The target was a STAS/SEC14 domain-containing protein from Chloroflexota.

Target sequence: MEWTVSFLSNQQIVVIQTHGVADQTSILEMVKIIPKTMAQYKSRRLLIDHSAISSVSGSIVDIYNRPQELREIGVPSSVKIAEVVLHAHKEHFAFLETVCRNRGFDFLIFDDRESAIQWLTNEPLM

Starting antibody Fv, with the heavy chain (HC) and light chain (LC) each numbered sequentially: VH: QVQLQQSDAELVKPGASVKISCKASGYTFSTSYIHWAKQKPEQGLEWIGYIDIYIGKTKYNEKFKGKATLTADKSSSTAYMQLNSLTSEDSAVYFCKRSNFDHWGQGTTLTVSS VL: DIQMTQSPASLSVSVGETVTITCRASENIYNDLAWYQQKQGKSPQLLVYAADFLADGVPSRFSGSGSGTQYSLKINSLQSEDFGSYYCQHDLDGTLTFGGGTRLEIK

This is the structural model for those sequences.
């Protein structure tokens, strides 16, 4: 899986656009860049756009462990996380959404980037 | 702007129940968490529990299981905490807060008098 | 399961002094720590999030630092409006854990 990082300066959103195969190893490699990138832009708004991935994989155990992996990598619970997902992958990401919210992450999935941005900006910055 | 407006102070007798409200505005209530905390006079903050309004899940500090019940009404953007079997130990200020770090209600003072 | 030990419990200081308040976790909390100020009769107000990020509108005389299990809040050149109570807090799996608090009083 490859990704690009950008920053929407008006909305104060860090954007990660992903491409290719999203498997457990490549997802964790992508997540590792988040703490430094969020610190660089002093932002608490994260958009991960998975609309260009070809496939997603991961076991139930991989998904259950994801919140702890986020903490160990250094993604704080104060970060508001929106993920844009294709309908074909929605079952996988909806389960991830539930698992992450059960562990205290402010995390939602969306069908499109516009809805994700609207949710991320529906409140003033801190 | 985000606001959490709590119900007015309550004066109640021992053994009664009370229901404290927390009305949210200025953000999307239906996808959020609401936490509740207790603070006795000149003492620290103690977490009671939360309600995840999006998935409909509640979680409680073990100390408050059976004492507190957390609910929410999406249509009125209001979270509620009911406290049962009140004693003088329940006399405190109670706060609601959003799951992110900065949005607290103004507090509701509960006085349980004998 | 993570215990938070905040110190000191109270501190009596003069305007213009520098104050350091510490918070120790029983295990690594991965910089997921906030500092709050609470004035008498008011709700808590956020000062610092993610260990060392200053919240909007908070004066630059406040700073957070630390990592792992050890965290600090520093107040340089203390002002009269800084007196009150201070709390650290972290989020453990959706559950909040507060430090015991520090009362900062005028000498």
């Amino acid at each position: 899986m490859e990704w690009t990082v950008s920053f929407l300066s008006n909305q104060q959103i860090v954007v990660i656009q992903t491409h290719g195969v999203a498997d457990q190893t490549s997802i964790l490699e992508m997540v590792k860049i988040i703490p430094k990138t969020m610190a660089q832009y002093k932002s608490r708004r994260l958009l991960i756009d998975h609309s260009a991935i070809s496939s997603v994989s991961g076991s139930i155990v991989d998904i259950y462990n994801r919140p702890q992996e986020l903490r160990e990598i250094g993604v704080p619970s104060s970060v508001k996380i929106a993920e844009v997902v294709l309908h074909a992958h929605k079952e996988h990401f909806a389960f991830l959404e539930t698992v992450c919210r059960n562990r205290g992450f402010d995390f939602l999935i969306f069908d499109d980037r516009e809805s994700a941005i609207q949710w991320l900006t529906n409140e003033p910055l801190m | 702007q985000v606001q959490l407006q709590q119900s007015d102070a309550e004066l109640v007798k021992p053994g009664a129940s009370v229901k404290i409200s927390c009305k949210a505005s200025g953000y999307t209530f239906s996808t959020s968490y609401i936490h509740w905390a207790k603070q006795k006079p000149e003492q620290g903050l103690e977490w009671i529990g939360y309600i995840d309004i999006y998935i409909g899940k509640t979680k409680y500090n073990e100390k408050f299981k059976g004492k507190a019940t957390l609910t929410a009404d999406k249509s009125s953007s209001t979270a509620y905490m009911q406290l049962n079997s009140l004693t003088s130990e329940d006399s405190a200020v109670y706060f609601c807060k959003r799951s992110n770090f900065d949005h607290w209600g103004q507090g509701t003072t509960l006085t349980v008098s004998s | 399961d993570i215990q938070m030990t905040q110190s000191p419990a109270s501190l009596s200081v003069s305007v213009g002094e520098t104050v350091t308040i510490t918070c120790r976790a029983s295990e690594n909390i991965y910089n997921d720590l906030a500092w709050y100020q609470q004035k008498q009769g008011k709700s808590p107000q956020l000062l610092v999030y993610a260990a060392d990020f200053l919240a909007d509108g908070v004066p630059s005389r406040f700073s957070g630092s630390g990592s792992g299990t050890q965290y600090s809040l520093k107040i340089n050149s203390l002002q009269s409006e800084d007196f009150g109570s201070y709390y650290c807090q972290h989020d453990l799996d959706g559950t909040l854990t507060f430090g015991g608090g520090t009362r900062l009083e005028i000498k």

All structures and binding effects described here were predicted, and none was measured.

The first mutant was HC I55D + HC R98E. In the parent, HC I55 in CDR-H2 only grazed target N102, while HC R98 in CDR-H3 formed a salt bridge with target E123. The predicted effect was strongly negative, and the starting design was kept. The mutant could not be placed reliably on the target. Reversing the charge opposite E123 probably turned attraction into repulsion, although the two substitutions were not separated.

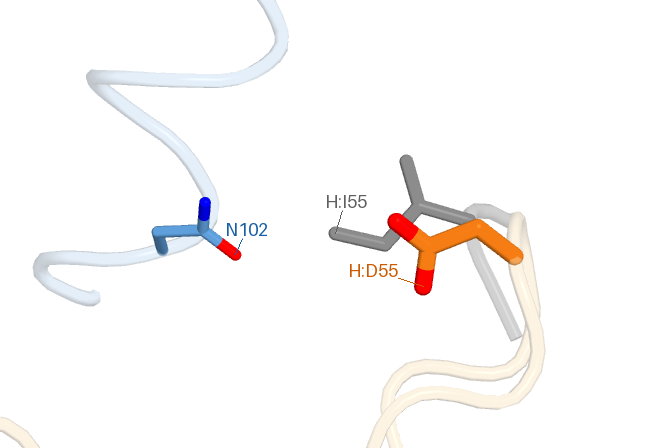
HC I55D laid onto the parent's pose near target N102, with the old side chain in gray, the new one in orange and the target residue in blue. In every panel, a dashed line is a polar contact in that particular model; the description keeps to bonds found in a majority of the models.

LC Y30D replaced a CDR-L1 tyrosine that lay against R71 and E72 on a target helix. This substitution was expected to reduce affinity greatly and was discarded. No credible binding mode emerged. Aspartate offers little of the ring's packing surface, and any attraction to target R71 may have been offset by the neighbouring E72.

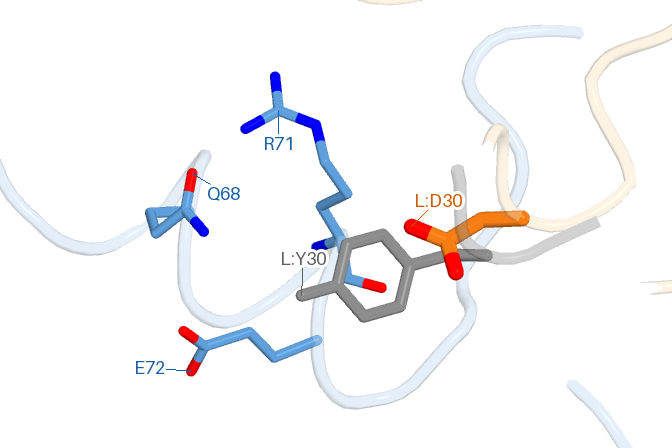
LC Y30D with target Q68, R71 and E72.

HC T31I + LC F53K altered both chains. HC T31 in CDR-H1 had hydrogen-bonded to target W119, touched L108 and bonded through its backbone to R101, while LC F53 in CDR-L2 had rested on target A39. The pair was predicted to be very damaging and was not retained. The modelled complex was too uncertain to give contacts. Loss of the threonine hydroxyl and replacement of an aromatic ring by a charged side chain were both plausible causes.

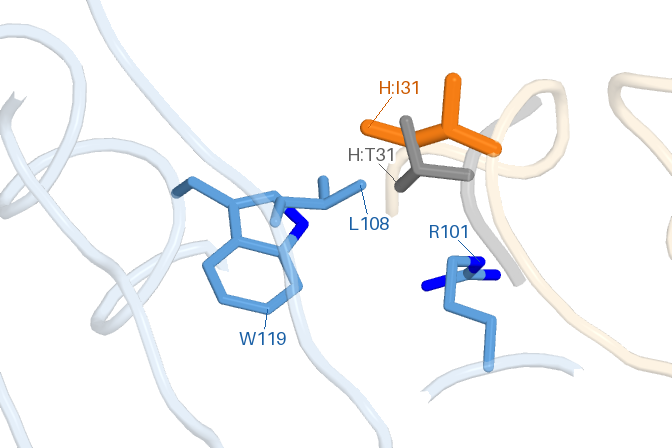
HC T31I superimposed on the parent's pose, with target R101, L108 and W119.

LC D93Q neutralized a CDR-L3 aspartate that formed salt bridges with target R71 and R103 and also packed against the latter. The modelled interaction became much weaker, so the aspartate stayed. Glutamine made only marginal contact with R71. Farther away, HC Y54 lost its packing with target E97, and HC K57 its hydrogen bond to target N102. The arginines appeared to need a negative charge, for which a neutral amide was a poor substitute.

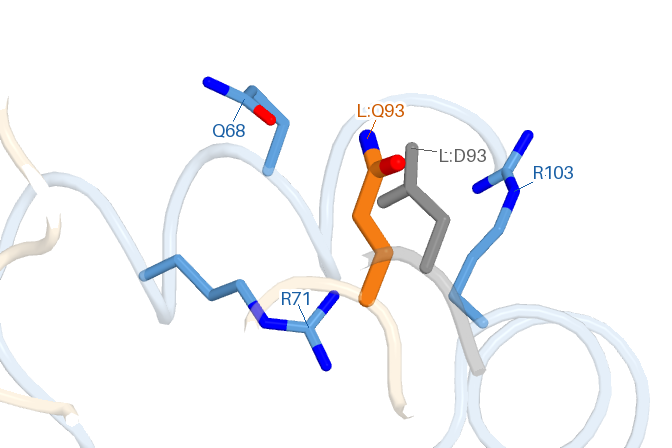
LC D93Q with target Q68, R71 and R103.

In HC D52E + LC D32S, two other aspartates were exchanged. HC D52 in CDR-H2 had been salt-bridged to target R101. LC D32 in CDR-L1 had paired with target R71, touched P76 and hydrogen-bonded to the side chain and backbone of S77. A large loss of affinity was predicted, and the parent was unchanged. No dependable pose was obtained. Serine lacks the charge for a salt bridge, and glutamate may have been too long for the original geometry, so either could have been responsible.

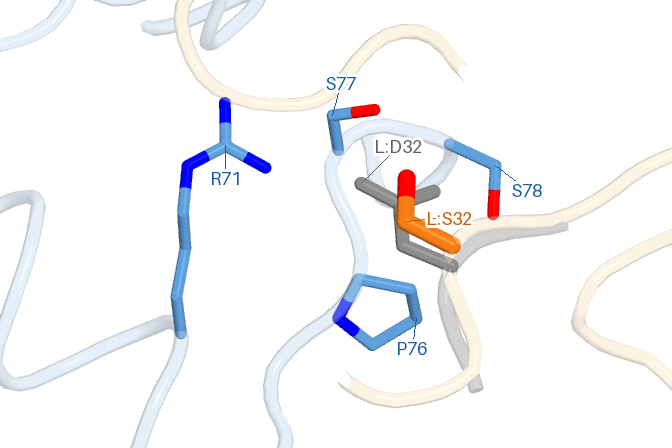
LC D32S laid onto the parent's pose, with target R71, P76, S77 and S78.

HC G56N + LC F53M changed a CDR-H2 glycine with no persistent target contact, together with the phenylalanine on target A39. The predicted effect was markedly negative, and neither substitution was kept. HC N56 did not engage the target, LC M53 lay against target K42 instead of A39, and HC Y54 lost its packing with target E97. These modest shifts did not readily explain so large an effect, though the ring or the glycine's backbone freedom may have mattered.

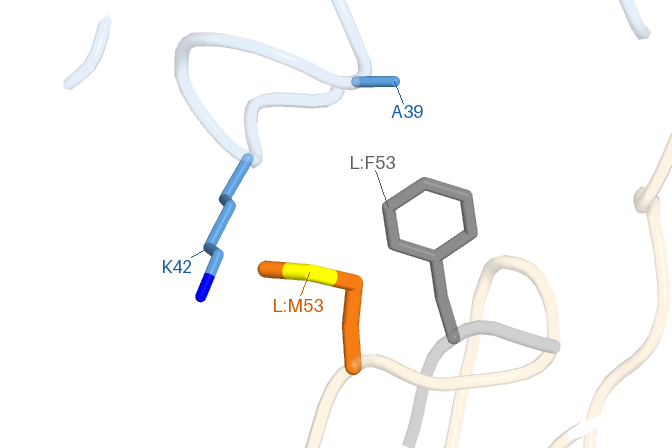
LC F53M with target A39 and K42.

HC Y33F removed the hydroxyl from a CDR-H1 tyrosine that packed against target R101 and hydrogen-bonded to the backbone of R101 and F105. The substitution was expected to enhance affinity, and this mutant became the parent. Phenylalanine preserved the packing but gave up those hydrogen bonds, and the bond from HC K57 to target N102 also disappeared. The contacts alone did not account for the gain. One possibility is that burying the hydroxyl cost more in desolvation than its bonds returned.

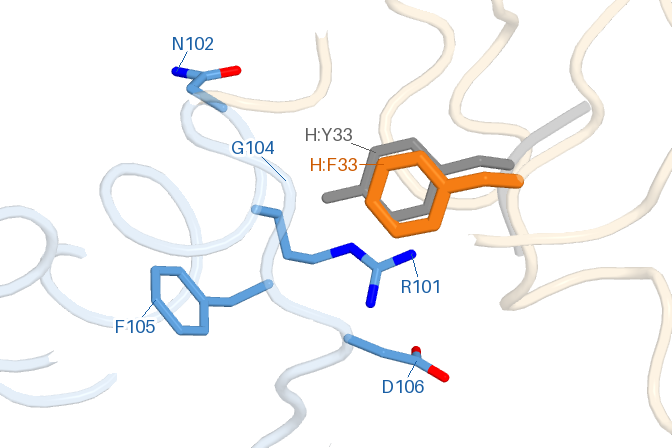
HC Y33F with target R101, N102, G104, F105 and D106.

HC Y54H + LC T95L was made on this background. HC Y54 in CDR-H2 had lain against target E97, R101 and L108, whereas LC T95 in CDR-L3 had no stable contact with the target. The modelled interaction grew stronger, and both substitutions were carried forward. Histidine maintained the packing with R101 and L108 and formed a hydrogen bond to E97, and HC K59 gained a bond to the backbone of target N102. LC L95 remained without a steady partner. A smaller, polar ring may have suited the charged helix surface, but an indirect contribution from the leucine could not be excluded.

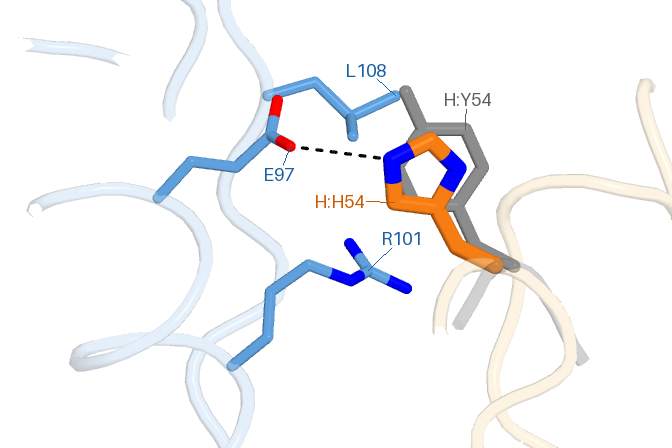
HC Y54H with target E97, R101 and L108.

HC S32H enlarged a CDR-H1 residue that had only brushed target R101. It was predicted to be highly damaging and was dropped. The histidine reached target K80, and HC T31 gained packing with target W119. However, target R101 lost both its hydrogen bond from the HC T31 backbone and its contact with HC I55. The added bulk probably shifted the loops that surrounded this arginine.

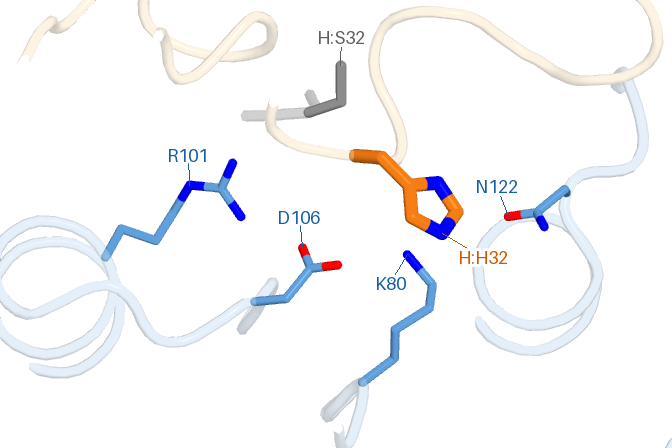
HC S32H with target K80, R101, D106 and N122.

HC D52R reversed the charge of the aspartate paired with target R101. Predicted affinity fell sharply, and the parent was retained. The mutant had no well-defined position on the target. A long cation facing R101 would be expected to repel and crowd it. Together with the earlier glutamate-containing double mutant, this was consistent with a preference for a short acidic side chain.

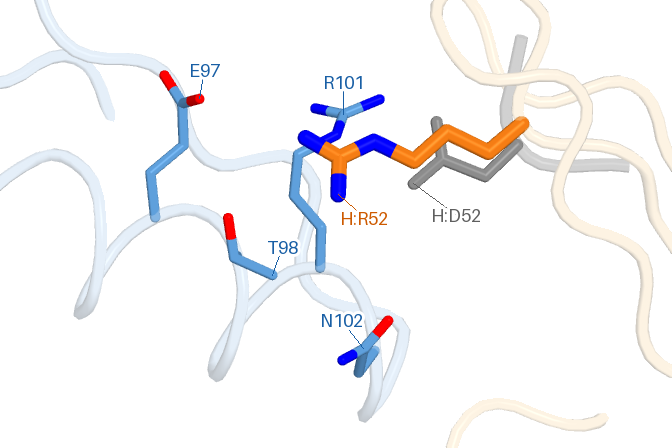
HC D52R superimposed on the parent's pose, with target E97, T98, R101 and N102.

HC I55L exchanged a CDR-H2 isoleucine, which in the current parent lay against target R101, for its isomer. The change was predicted to be advantageous and was adopted. Leucine kept that contact and also reached target T98. Moving the branch point outward apparently gave a closer fit to the helix without adding charge, unlike the aspartate tried here in the first mutant.

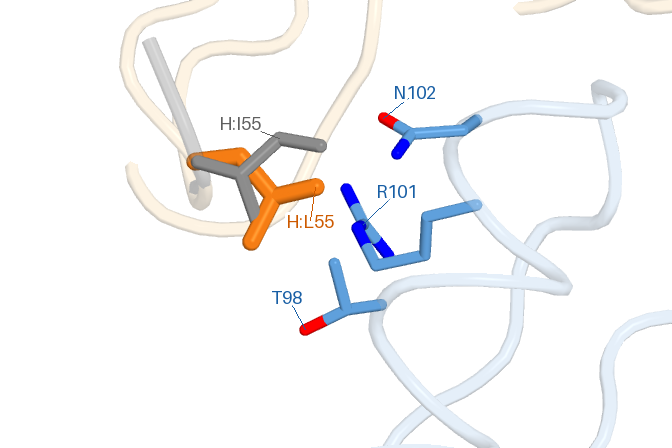
HC I55L with target T98, R101 and N102.

LC L92I made the opposite exchange in CDR-L3, where leucine scarcely reached target R71. The predicted effect was neutral, and the substitution was not carried forward. Isoleucine was just as peripheral, which suggested that the contact was too loose for branching to matter.

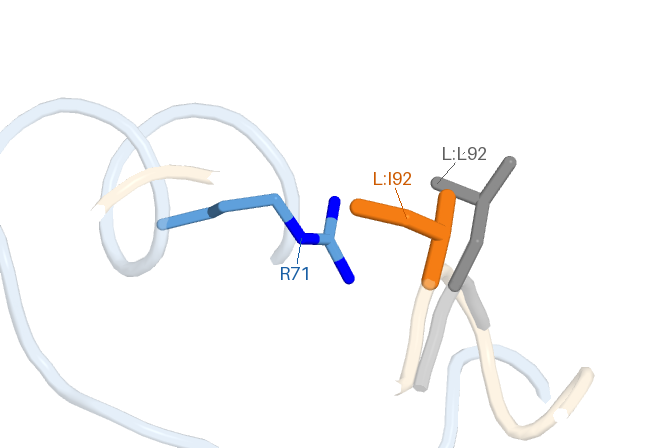
LC L92I with target R71.

HC G56D + HC S99N altered the non-contacting CDR-H2 glycine and a CDR-H3 serine at the edge of target D106. The pair was predicted to be tolerated but offered no advantage, so the parent stood. HC N99 hydrogen-bonded to D106, while HC D56 found no lasting target contact. The new bond may merely have repaid its desolvation cost, or the two substitutions may have offset each other. Glycine thus did not appear indispensable at HC position 56, at least in this background.

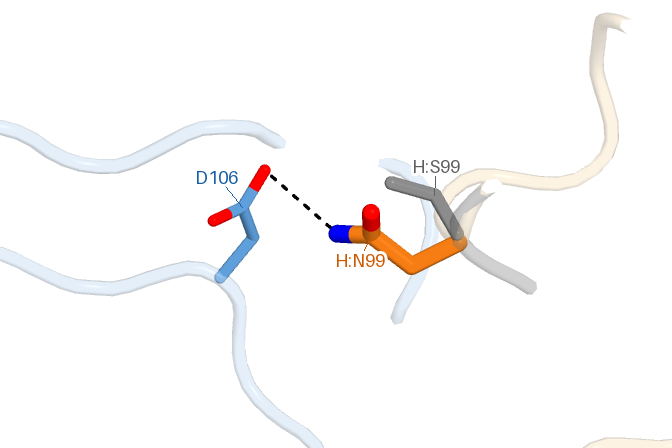
HC S99N with target D106.

HC I34M changed a CDR-H1 residue that did not consistently touch the target. The modelled interaction was essentially unchanged, and isoleucine was kept. Methionine also stayed out of the interface, and the antibody presumably accommodated either hydrophobic side chain.

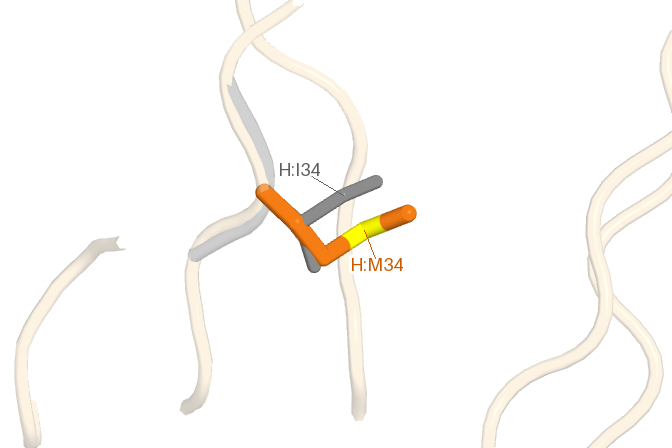
HC I34M, with no target residue near enough to be drawn.

The best design overall carried HC Y33F + HC Y54H + HC I55L + LC T95L. Its interface was modelled with confidence, and it was expected to bind much more strongly than the starting Fv.

Final sequence: VH: QVQLQQSDAELVKPGASVKISCKASGYTFSTSFIHWAKQKPEQGLEWIGYIDIHLGKTKYNEKFKGKATLTADKSSSTAYMQLNSLTSEDSAVYFCKRSNFDHWGQGTTLTVSS VL: DIQMTQSPASLSVSVGETVTITCRASENIYNDLAWYQQKQGKSPQLLVYAADFLADGVPSRFSGSGSGTQYSLKINSLQSEDFGSYYCQHDLDGLLTFGGGTRLEIK

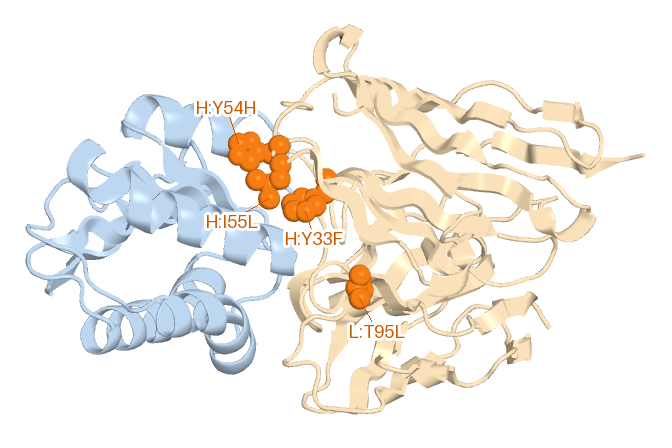
The final complex, with the target in pale blue, the binder in pale orange and the side chains that differ from the start as orange spheres.

Taken together, the predictions favored a heavy chain fitted closely around target R101. This meant a short acid at HC 52, an aromatic ring without a hydroxyl at HC 33, and leucine at HC 55 extending to target T98. Histidine at HC 54, bonded to target E97, belonged to this arrangement, although it was assessed only alongside LC T95L. On the light chain, they favored aspartate at LC 93 between target R71 and R103, and tyrosine at LC 30 against target R71 and E72. The hydroxyl of HC T31, the positive charge of HC R98, the acid of LC D32 and the ring of LC F53 also seemed worth preserving, though the evidence came only from double mutants.

The predictions argued against neutralizing or reversing the charges that faced the target's arginines, trading the LC 30 ring for a small acid, or adding bulk at HC 32. Conservative changes at the periphery made little difference, and an extra hydrogen bond did not guarantee a benefit. Every predicted gain included a modest reshaping of a side chain already packed against target R101.